Client: One serine, near the end of a target helix, is touched by both antibody chains. The target is a MarR family winged helix-turn-helix transcriptional regulator from Bacillus thuringiensis.

Its sequence is MDRSGYLLLKLLAAEGPLSIRVIAEIFHLNMSTVSRQVRTLESGGLVNRKSEEFDARVRIISMTDDGKNKLESSRKYRWESYMEVLVDWSENEKNIFESLLTRLNRAIEKRRKLQ

The starting antibody Fv is VH: QVQLVQSGAEVKKPGSSVKVSCKASGYKITDYDIHWVRQAPGQGLEWIGYIDPEDGGTEYNQKFKDKATITADESTNTAYMELSSLRSEDTAVYYCARLAKGLAYWGQGTLVTVSS VL: DIQMTQSPSTLSASVGDRVTITCSASSSVDYLHWYQQKPGKAPKLLIYTASKLQSGVPARFSGSGSGTEFTLTISSLQPDDFATYYCHQSDNTPLTFGQGTKVEVK

Computed backbone of the complex, before any changes:
Amino acid sequence: MDRSGYLLLKLLAAEGPLSIRVIAEIFHLNMSTVSRQVRTLESGGLVNRKSEEFDARVRIISMTDDGKNKLESSRKYRWESYMEVLVDWSENEKNIFESLLTRLNRAIEKRRKLQ
Amino acid sequence: QVQLVQSGAEVKKPGSSVKVSCKASGYKITDYDIHWVRQAPGQGLEWIGYIDPEDGGTEYNQKFKDKATITADESTNTAYMELSSLRSEDTAVYYCARLAKGLAYWGQGTLVTVSS
Amino acid sequence: DIQMTQSPSTLSASVGDRVTITCSASSSVDYLHWYQQKPGKAPKLLIYTASKLQSGVPARFSGSGSGTEFTLTISSLQPDDFATYYCHQSDNTPLTFGQGTKVEVK
């Protein structure tokens, strides 16, 4: 799964179902770019598009069970890839790295909100 | 349940046009994209383009952008593809299909024959 | 554009044989699908997203692979399985199909 697909699933896991407009606002992308990303994920069965119950013209994007499973396997794979590169590191160094990586990811997310 | 039913076979002369319909039942056409795929006699499958029937947005394979025009009508729950300036190499079966978890639902196909 | 190449183009097999069809992509894809088509009929989805079995498709069909190399396997060929098989990617437009693999009676 490419990075744009991963980030979109991660957002839906954290925030629940969202409209394309809200996703575009959060990512600082135009709606056509987000629509294309959503179509690609839907073609693989990872997300659904549904009309809003109170406004049929608003379409809400939600993650499927396949999407949840793909997100979890992608997170596990990314961590295992790091551990392979870090095989010569001490357990303490690996623990510190995990902490710092988590902190970096939070800082990146924060910066996207402010742009 | 979900079904896509296409219009019947067409025999056309070179230079003319044809409009193929794809009527959806069992769901609202505005909920999913409709894709069009062609298959020339004895040949494989070739993607033409899609429409999002909600807003009318389309994207085409560059090969077909001057040949095919895809539209949709929400009130009749029907998508359409018009082929213009027909030539003998446009002879093919044309399918509509819905994309979500692959192309899970297909129309029965419409044979368009272009003969001189 | 992502080119999809199937191998073999034609395969002769007997009922009960294990059949393997491969699909190679010119660049990495995540969303690879397999279809079965019989003469005069629309294609039928068998496998979506490399390995997920479509509802109503017999368990003898399976898909595997990732990146650029994918495989469709029929564990024990049945008379109903003589058909042409296509792979298809939906990662990027234009959406593209493999050229097809015809499975025919030996």

Consultant: That serine is S43. Numbering runs sequentially along each chain; antibody residues are marked heavy or light, and all others are the target's. Every structure and outcome here is computed rather than measured, with each substitution's effect inferred from a predicted interface. The best design so far serves as the baseline.

Client: What happens with heavy G102→Y, light Y31→T and light S90→E?

Consultant: Predicted binding is much weaker, with no reliable pose. In the baseline, heavy G102 and light S90 hydrogen-bond to S43, while light Y31 lies against T40, G44 and L46. Larger side chains may crowd S43, and threonine offers less surface than a ring.

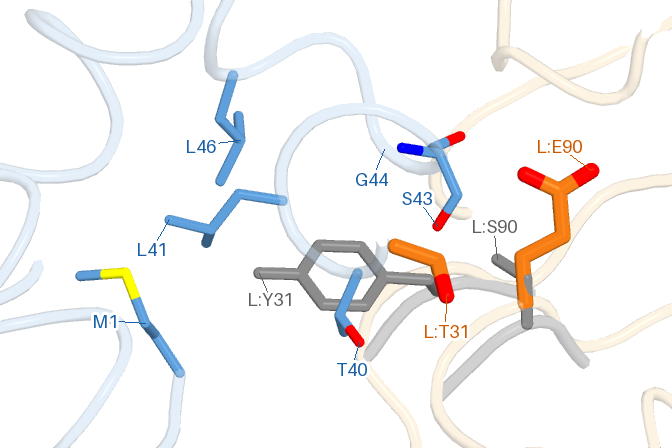
Light Y31→T and S90→E are overlaid on the baseline pose near T40, S43 and L46, with old side chains gray, new ones orange and target residues blue. Dashes in these pictures mark polar contacts in a single prediction; the description keeps to bonds found in a majority of the models.

Client: And heavy D33→Y, heavy L99→S and light S90→H?

Consultant: The modelled interface deteriorates sharply, leaving the pose uncertain. Tyrosine cannot reproduce the salt bridges from heavy D33 to R39 and R49. The other substitutions alter residues touching S43, so the cause could lie at either patch.

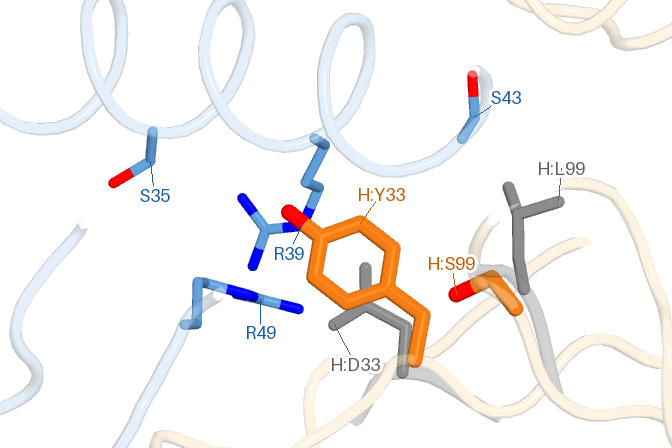
Heavy D33→Y and L99→S are overlaid on the baseline pose beside R39, S43 and R49.

Client: What about heavy D31→E, A100→H and K101→S?

Consultant: This candidate comes out ahead in the prediction and becomes the baseline. Alanine at heavy 100 only rested against E42; histidine also contacts G45 and hydrogen-bonds to N48 and the V47 backbone. Heavy S101 gives up lysine's contact with G45 but keeps the backbone bonds to E42 and S43. Heavy E31 just grazes R49. The histidine's polar ring is a plausible contributor, though it is not isolated.

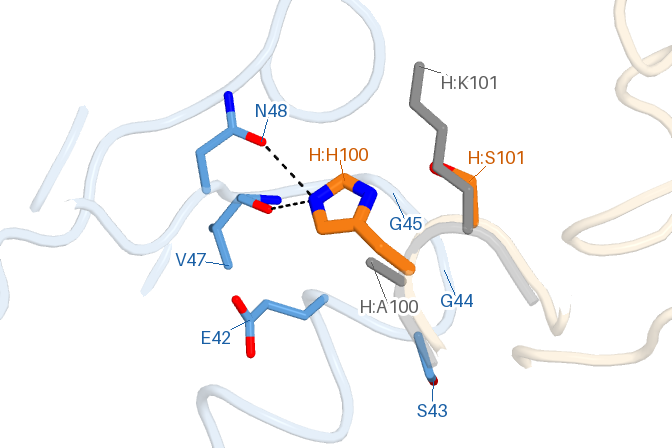
Heavy A100→H and K101→S are shown with E42, S43, G45, V47 and N48.

Client: How do light Y31→F and S51→D fare?

Consultant: They are predicted to strengthen binding, and both carry forward. Light F31 keeps the contacts with T40, G44 and L46 and adds L41, suggesting that this leucine-lined patch suits a ring without a hydroxyl. Light 51 has no lasting target contact before or after, but may contribute indirectly.

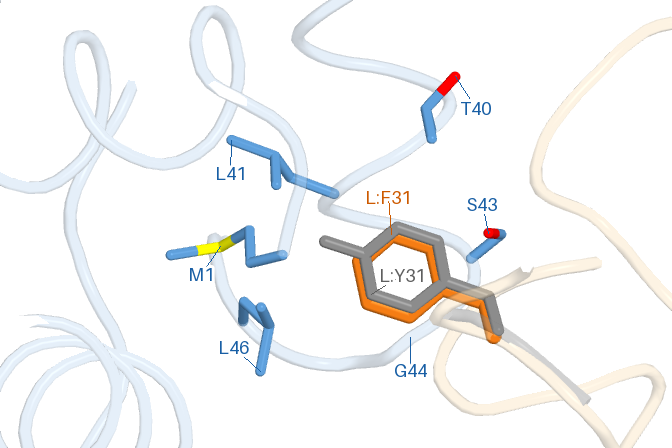
Light Y31→F is shown among T40, L41, G44 and L46.

Client: Suppose we take heavy D33→T, heavy S101→G and light D30→N.

Consultant: That falls far behind in the prediction. Heavy 33 trades its arginine salt bridges for K113, and heavy 101 leaves E42 and S43 for Q115. Light 30 loses M1 and D2. The antibody shifts to the target's C-terminus, perhaps because removing acidic groups loosens its original hold.

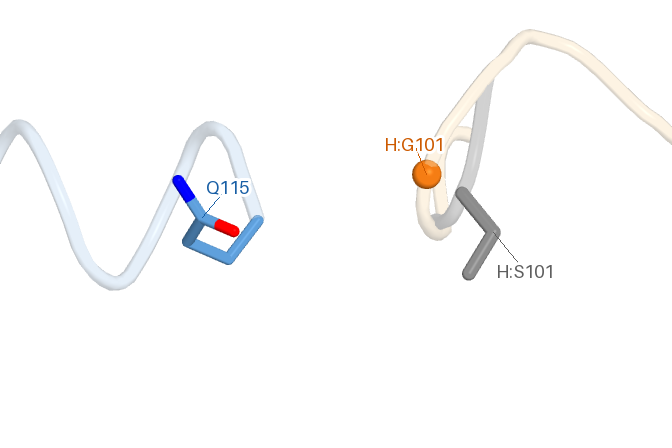
Heavy S101→G is shown near Q115, with the old binder overlaid on the new pose.

Client: What of heavy Y32→F, heavy D33→G and light D30→P?

Consultant: Binding is predicted to weaken greatly, and no dependable pose emerges. Heavy Y32 only brushed R49. Losing the charge of heavy D33, or the hydrogen bonds from light D30 to the M1 and D2 backbone, seems more likely to matter.

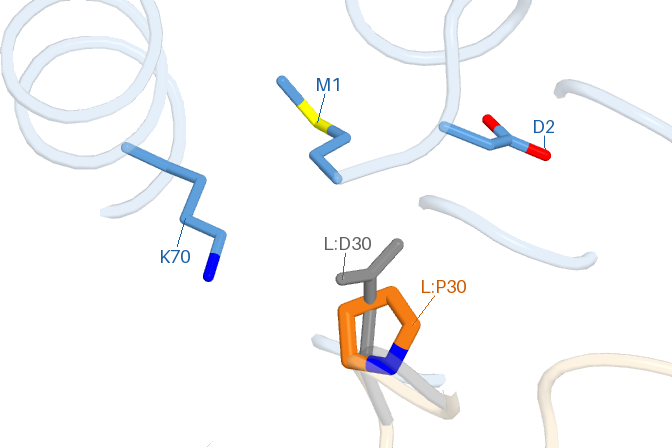
Light D30→P is overlaid on the baseline pose near M1, D2 and K70.

Client: And heavy D33→G with heavy S101→G?

Consultant: Predicted binding is far weaker. Heavy G101 retains the backbone bonds to E42 and S43, but heavy G33 makes no persistent contact, and heavy D52 loses its salt bridge to R59. New contacts from heavy Y32 and light D30 do not compensate. I suspect the missing carboxylate, although glycine could also loosen either loop.

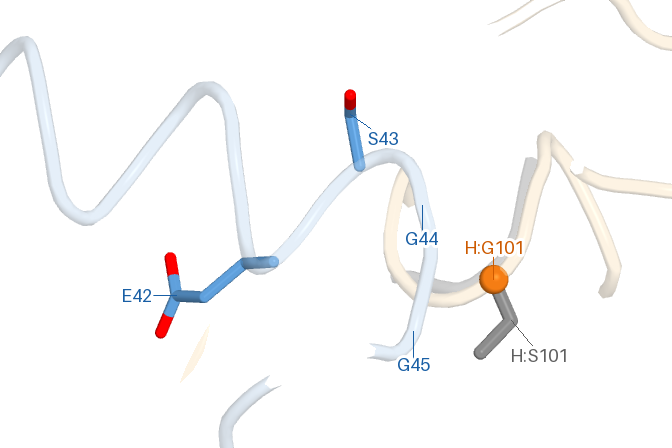
Heavy S101→G is shown beside E42, S43, G44 and G45.

Client: Where do heavy H100→V and light D30→A land?

Consultant: Far behind the baseline, without a credible predicted pose. Valine's side chain cannot form the histidine's hydrogen bonds to V47 and N48, nor can alanine's bond to the target's N-terminus. Both remove polar groups that had partners.

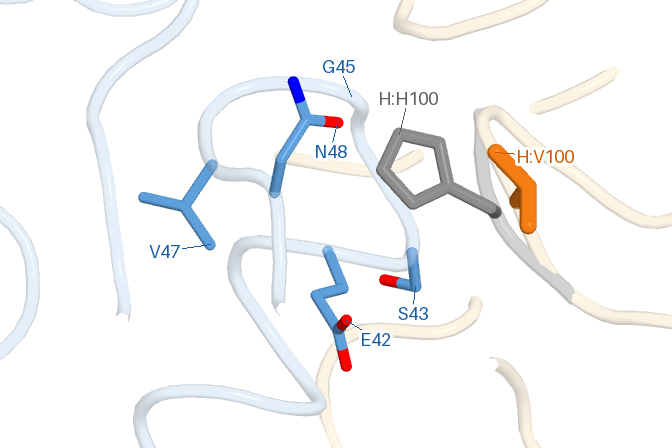
Heavy H100→V is overlaid on the baseline pose near E42, V47 and N48.

Client: How about heavy S101→I with light D30→N?

Consultant: The modelled interface deteriorates badly, and its geometry is unresolved. Branched isoleucine might disturb the backbone bonds from heavy 101 to E42 and S43. Asparagine also removes the charge at light 30, beside M1, so the effects cannot be separated.

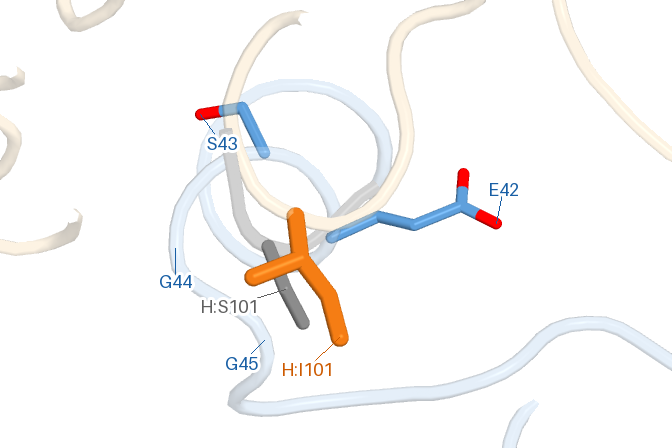
Heavy S101→I is shown with E42, S43, G44 and G45.

Client: Consider heavy E31→Y, D52→L and L99→T, plus light S90→Q.

Consultant: Together they are predicted to weaken binding substantially. Heavy D52 formed salt bridges with R39, R49 and R59; leucine makes only glancing contacts. Light Q90 touches S43 without serine's hydrogen bonds, and heavy T99 hardly reaches it. Heavy Y31 gains packing against R59, apparently a poor exchange for the lost polar interactions.

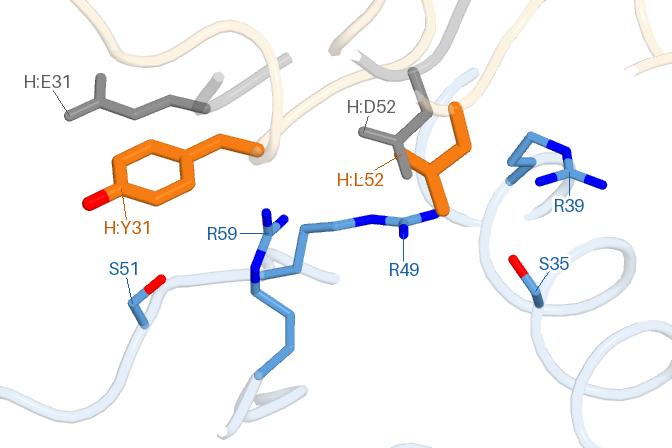
Heavy D52→L and E31→Y are shown near R39, R49 and R59.

Client: What do heavy L99→F and S101→R do?

Consultant: Predicted binding drops steeply, with no trustworthy pose. Both enlarge residues next to S43, where the loop meets the target backbone. Crowding is possible, but the starting design accommodated lysine at heavy 101, so length alone is an incomplete explanation.

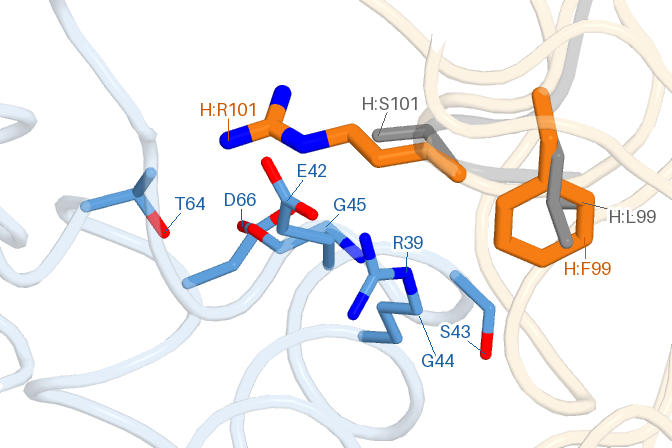
Heavy S101→R and L99→F are overlaid on the baseline pose around E42, S43 and G45.

Client: Take heavy D52→G, E54→L and H100→N, with light D91→H.

Consultant: This candidate trails by a wide margin in the prediction. Heavy G52 forfeits the arginine salt bridges, although heavy D55 picks up R39. Heavy N100 touches E42 but loses the bonds to V47 and N48, and light H91 loses the backbone bond to T40. Heavy L54 still rests on R59. Stripping acids from beside the arginines probably contributes.

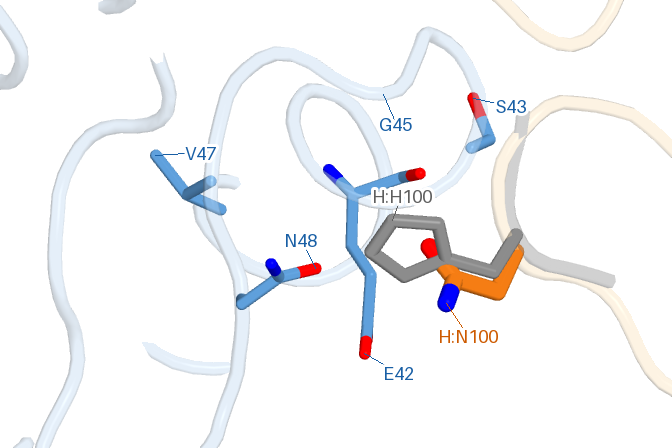
Heavy H100→N is shown near E42, V47 and N48.

Client: And heavy I29→F, G57→V and A104→N, with light D91→E?

Consultant: The modelled interface improves, making this the baseline. None of those heavy positions contacts the target consistently, before or after, and light E91 only grazes T40, where aspartate made a backbone bond. Elsewhere, heavy E31 gains contacts with K50 and the S51 backbone, heavy E54 reaches R57, and light D30 leaves the like-charged D2. The loops may settle differently, but direct contacts at the substituted positions do not explain the gain.

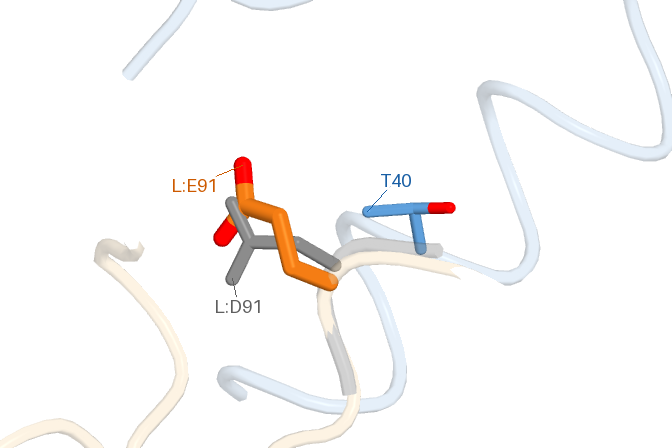
Light D91→E is shown beside T40.

Client: What if heavy E31→D and H100→A restore those starting residues?

Consultant: Predicted binding is weaker. Heavy D31 hydrogen-bonds to S51 but lacks glutamate's contacts with R49 and K50. Heavy A100 keeps only E42, losing G45, V47 and N48, and heavy D55 loses its salt bridge to R59. The longer side chains seem to reach this strand better, though their contributions remain entangled.

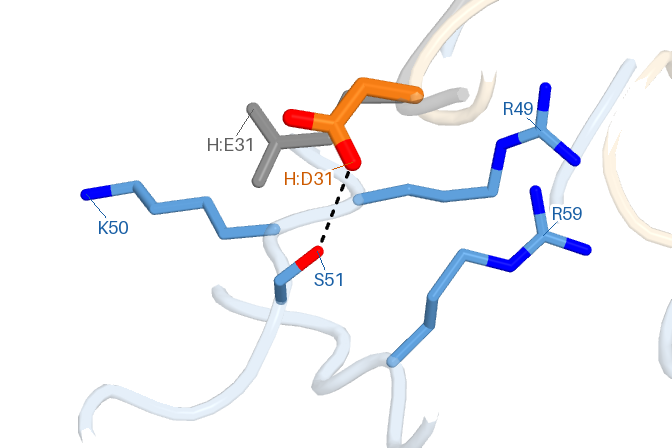
Heavy E31→D is shown with R49, K50, S51 and R59.

Client: How do heavy D55→Q, heavy H100→N and light D30→Q compare?

Consultant: They come out behind in the prediction. Heavy Q55 loses the salt bridge to R59, and light Q30 replaces the baseline's salt bridge to K70 with a hydrogen bond. Heavy N100 bonds to E42 and N48 but misses G45 and V47. Neutral amides appear to be only partial replacements here.

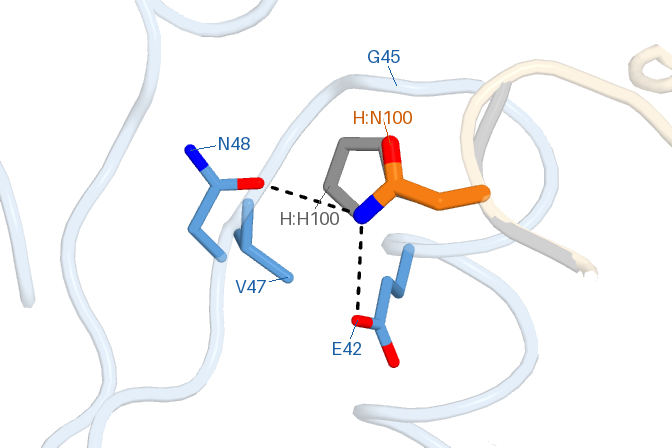
Heavy H100→N is shown among E42, G45, V47 and N48.

Client: What about heavy S101→A with light D30→L, F31→P and Y48→L?

Consultant: The modelled interface deteriorates severely. Light P31 loses the ring's packing against T40, L41 and L46. Light L30 still touches M1 but cannot pair with K70, and light L48 loses the hydrogen bond to D66. Heavy A101 keeps its backbone bond to E42 but not to S43. The damage is probably shared.

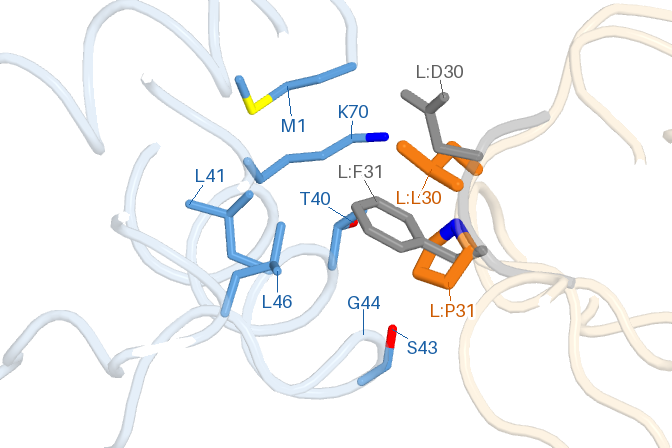
Light F31→P and D30→L are shown near M1, L41, L46 and K70.

Client: And heavy D52→E with light Y48→R, T49→S and S90→Q?

Consultant: Predicted binding is much weaker, and the antibody has no convincing placement. Heavy E52 preserves charge, but its extra length may misalign it among R39, R49 and R59. The light substitutions alter hydrogen-bond partners of D66, G44 and S43, so no single cause stands out.

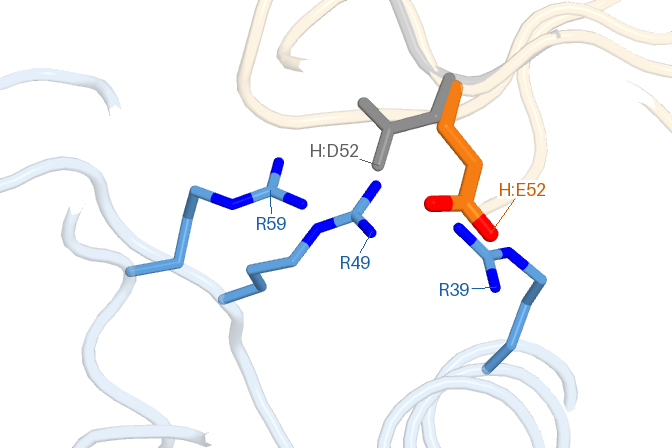
Heavy D52→E is overlaid on the baseline pose among R39, R49 and R59.

Client: Which design is best overall?

Consultant: The one carrying heavy I29→F, D31→E, G57→V, A100→H, K101→S and A104→N, with light Y31→F, S51→D and D91→E. It has a confidently modelled interface and far stronger predicted binding than the start.

Its sequence is VH: QVQLVQSGAEVKKPGSSVKVSCKASGYKFTEYDIHWVRQAPGQGLEWIGYIDPEDGVTEYNQKFKDKATITADESTNTAYMELSSLRSEDTAVYYCARLHSGLNYWGQGTLVTVSS VL: DIQMTQSPSTLSASVGDRVTITCSASSSVDFLHWYQQKPGKAPKLLIYTADKLQSGVPARFSGSGSGTEFTLTISSLQPDDFATYYCHQSENTPLTFGQGTKVEVK

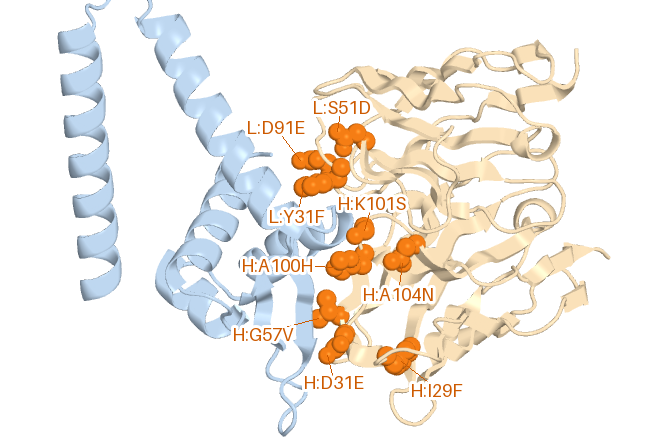
The final complex shows the target in pale blue, the binder in pale orange and side chains differing from the start as orange spheres.

Client: So what does this target want from a binder?

Consultant: The predictions favor acids facing R39, R49 and R59, especially aspartates at heavy 33 and 52, supported by heavy D55. Along the strand from V47 to S51, they favor histidine at heavy 100 and glutamate at heavy 31. Around E42 and S43, they favor leucine at heavy 99 and small residues that preserve hydrogen bonds: heavy S101, heavy G102 and light S90. Light F31 supplies a nonpolar ring for L41 and L46, light D30 an acid for K70, and light Y48 a hydroxyl for D66.

These preferences come from combined substitutions, so each is an inference. With that limit, the predictions argue against neutralizing those acids, adding bulk around S43, or replacing the rings at heavy 100 and light 31 with smaller side chains.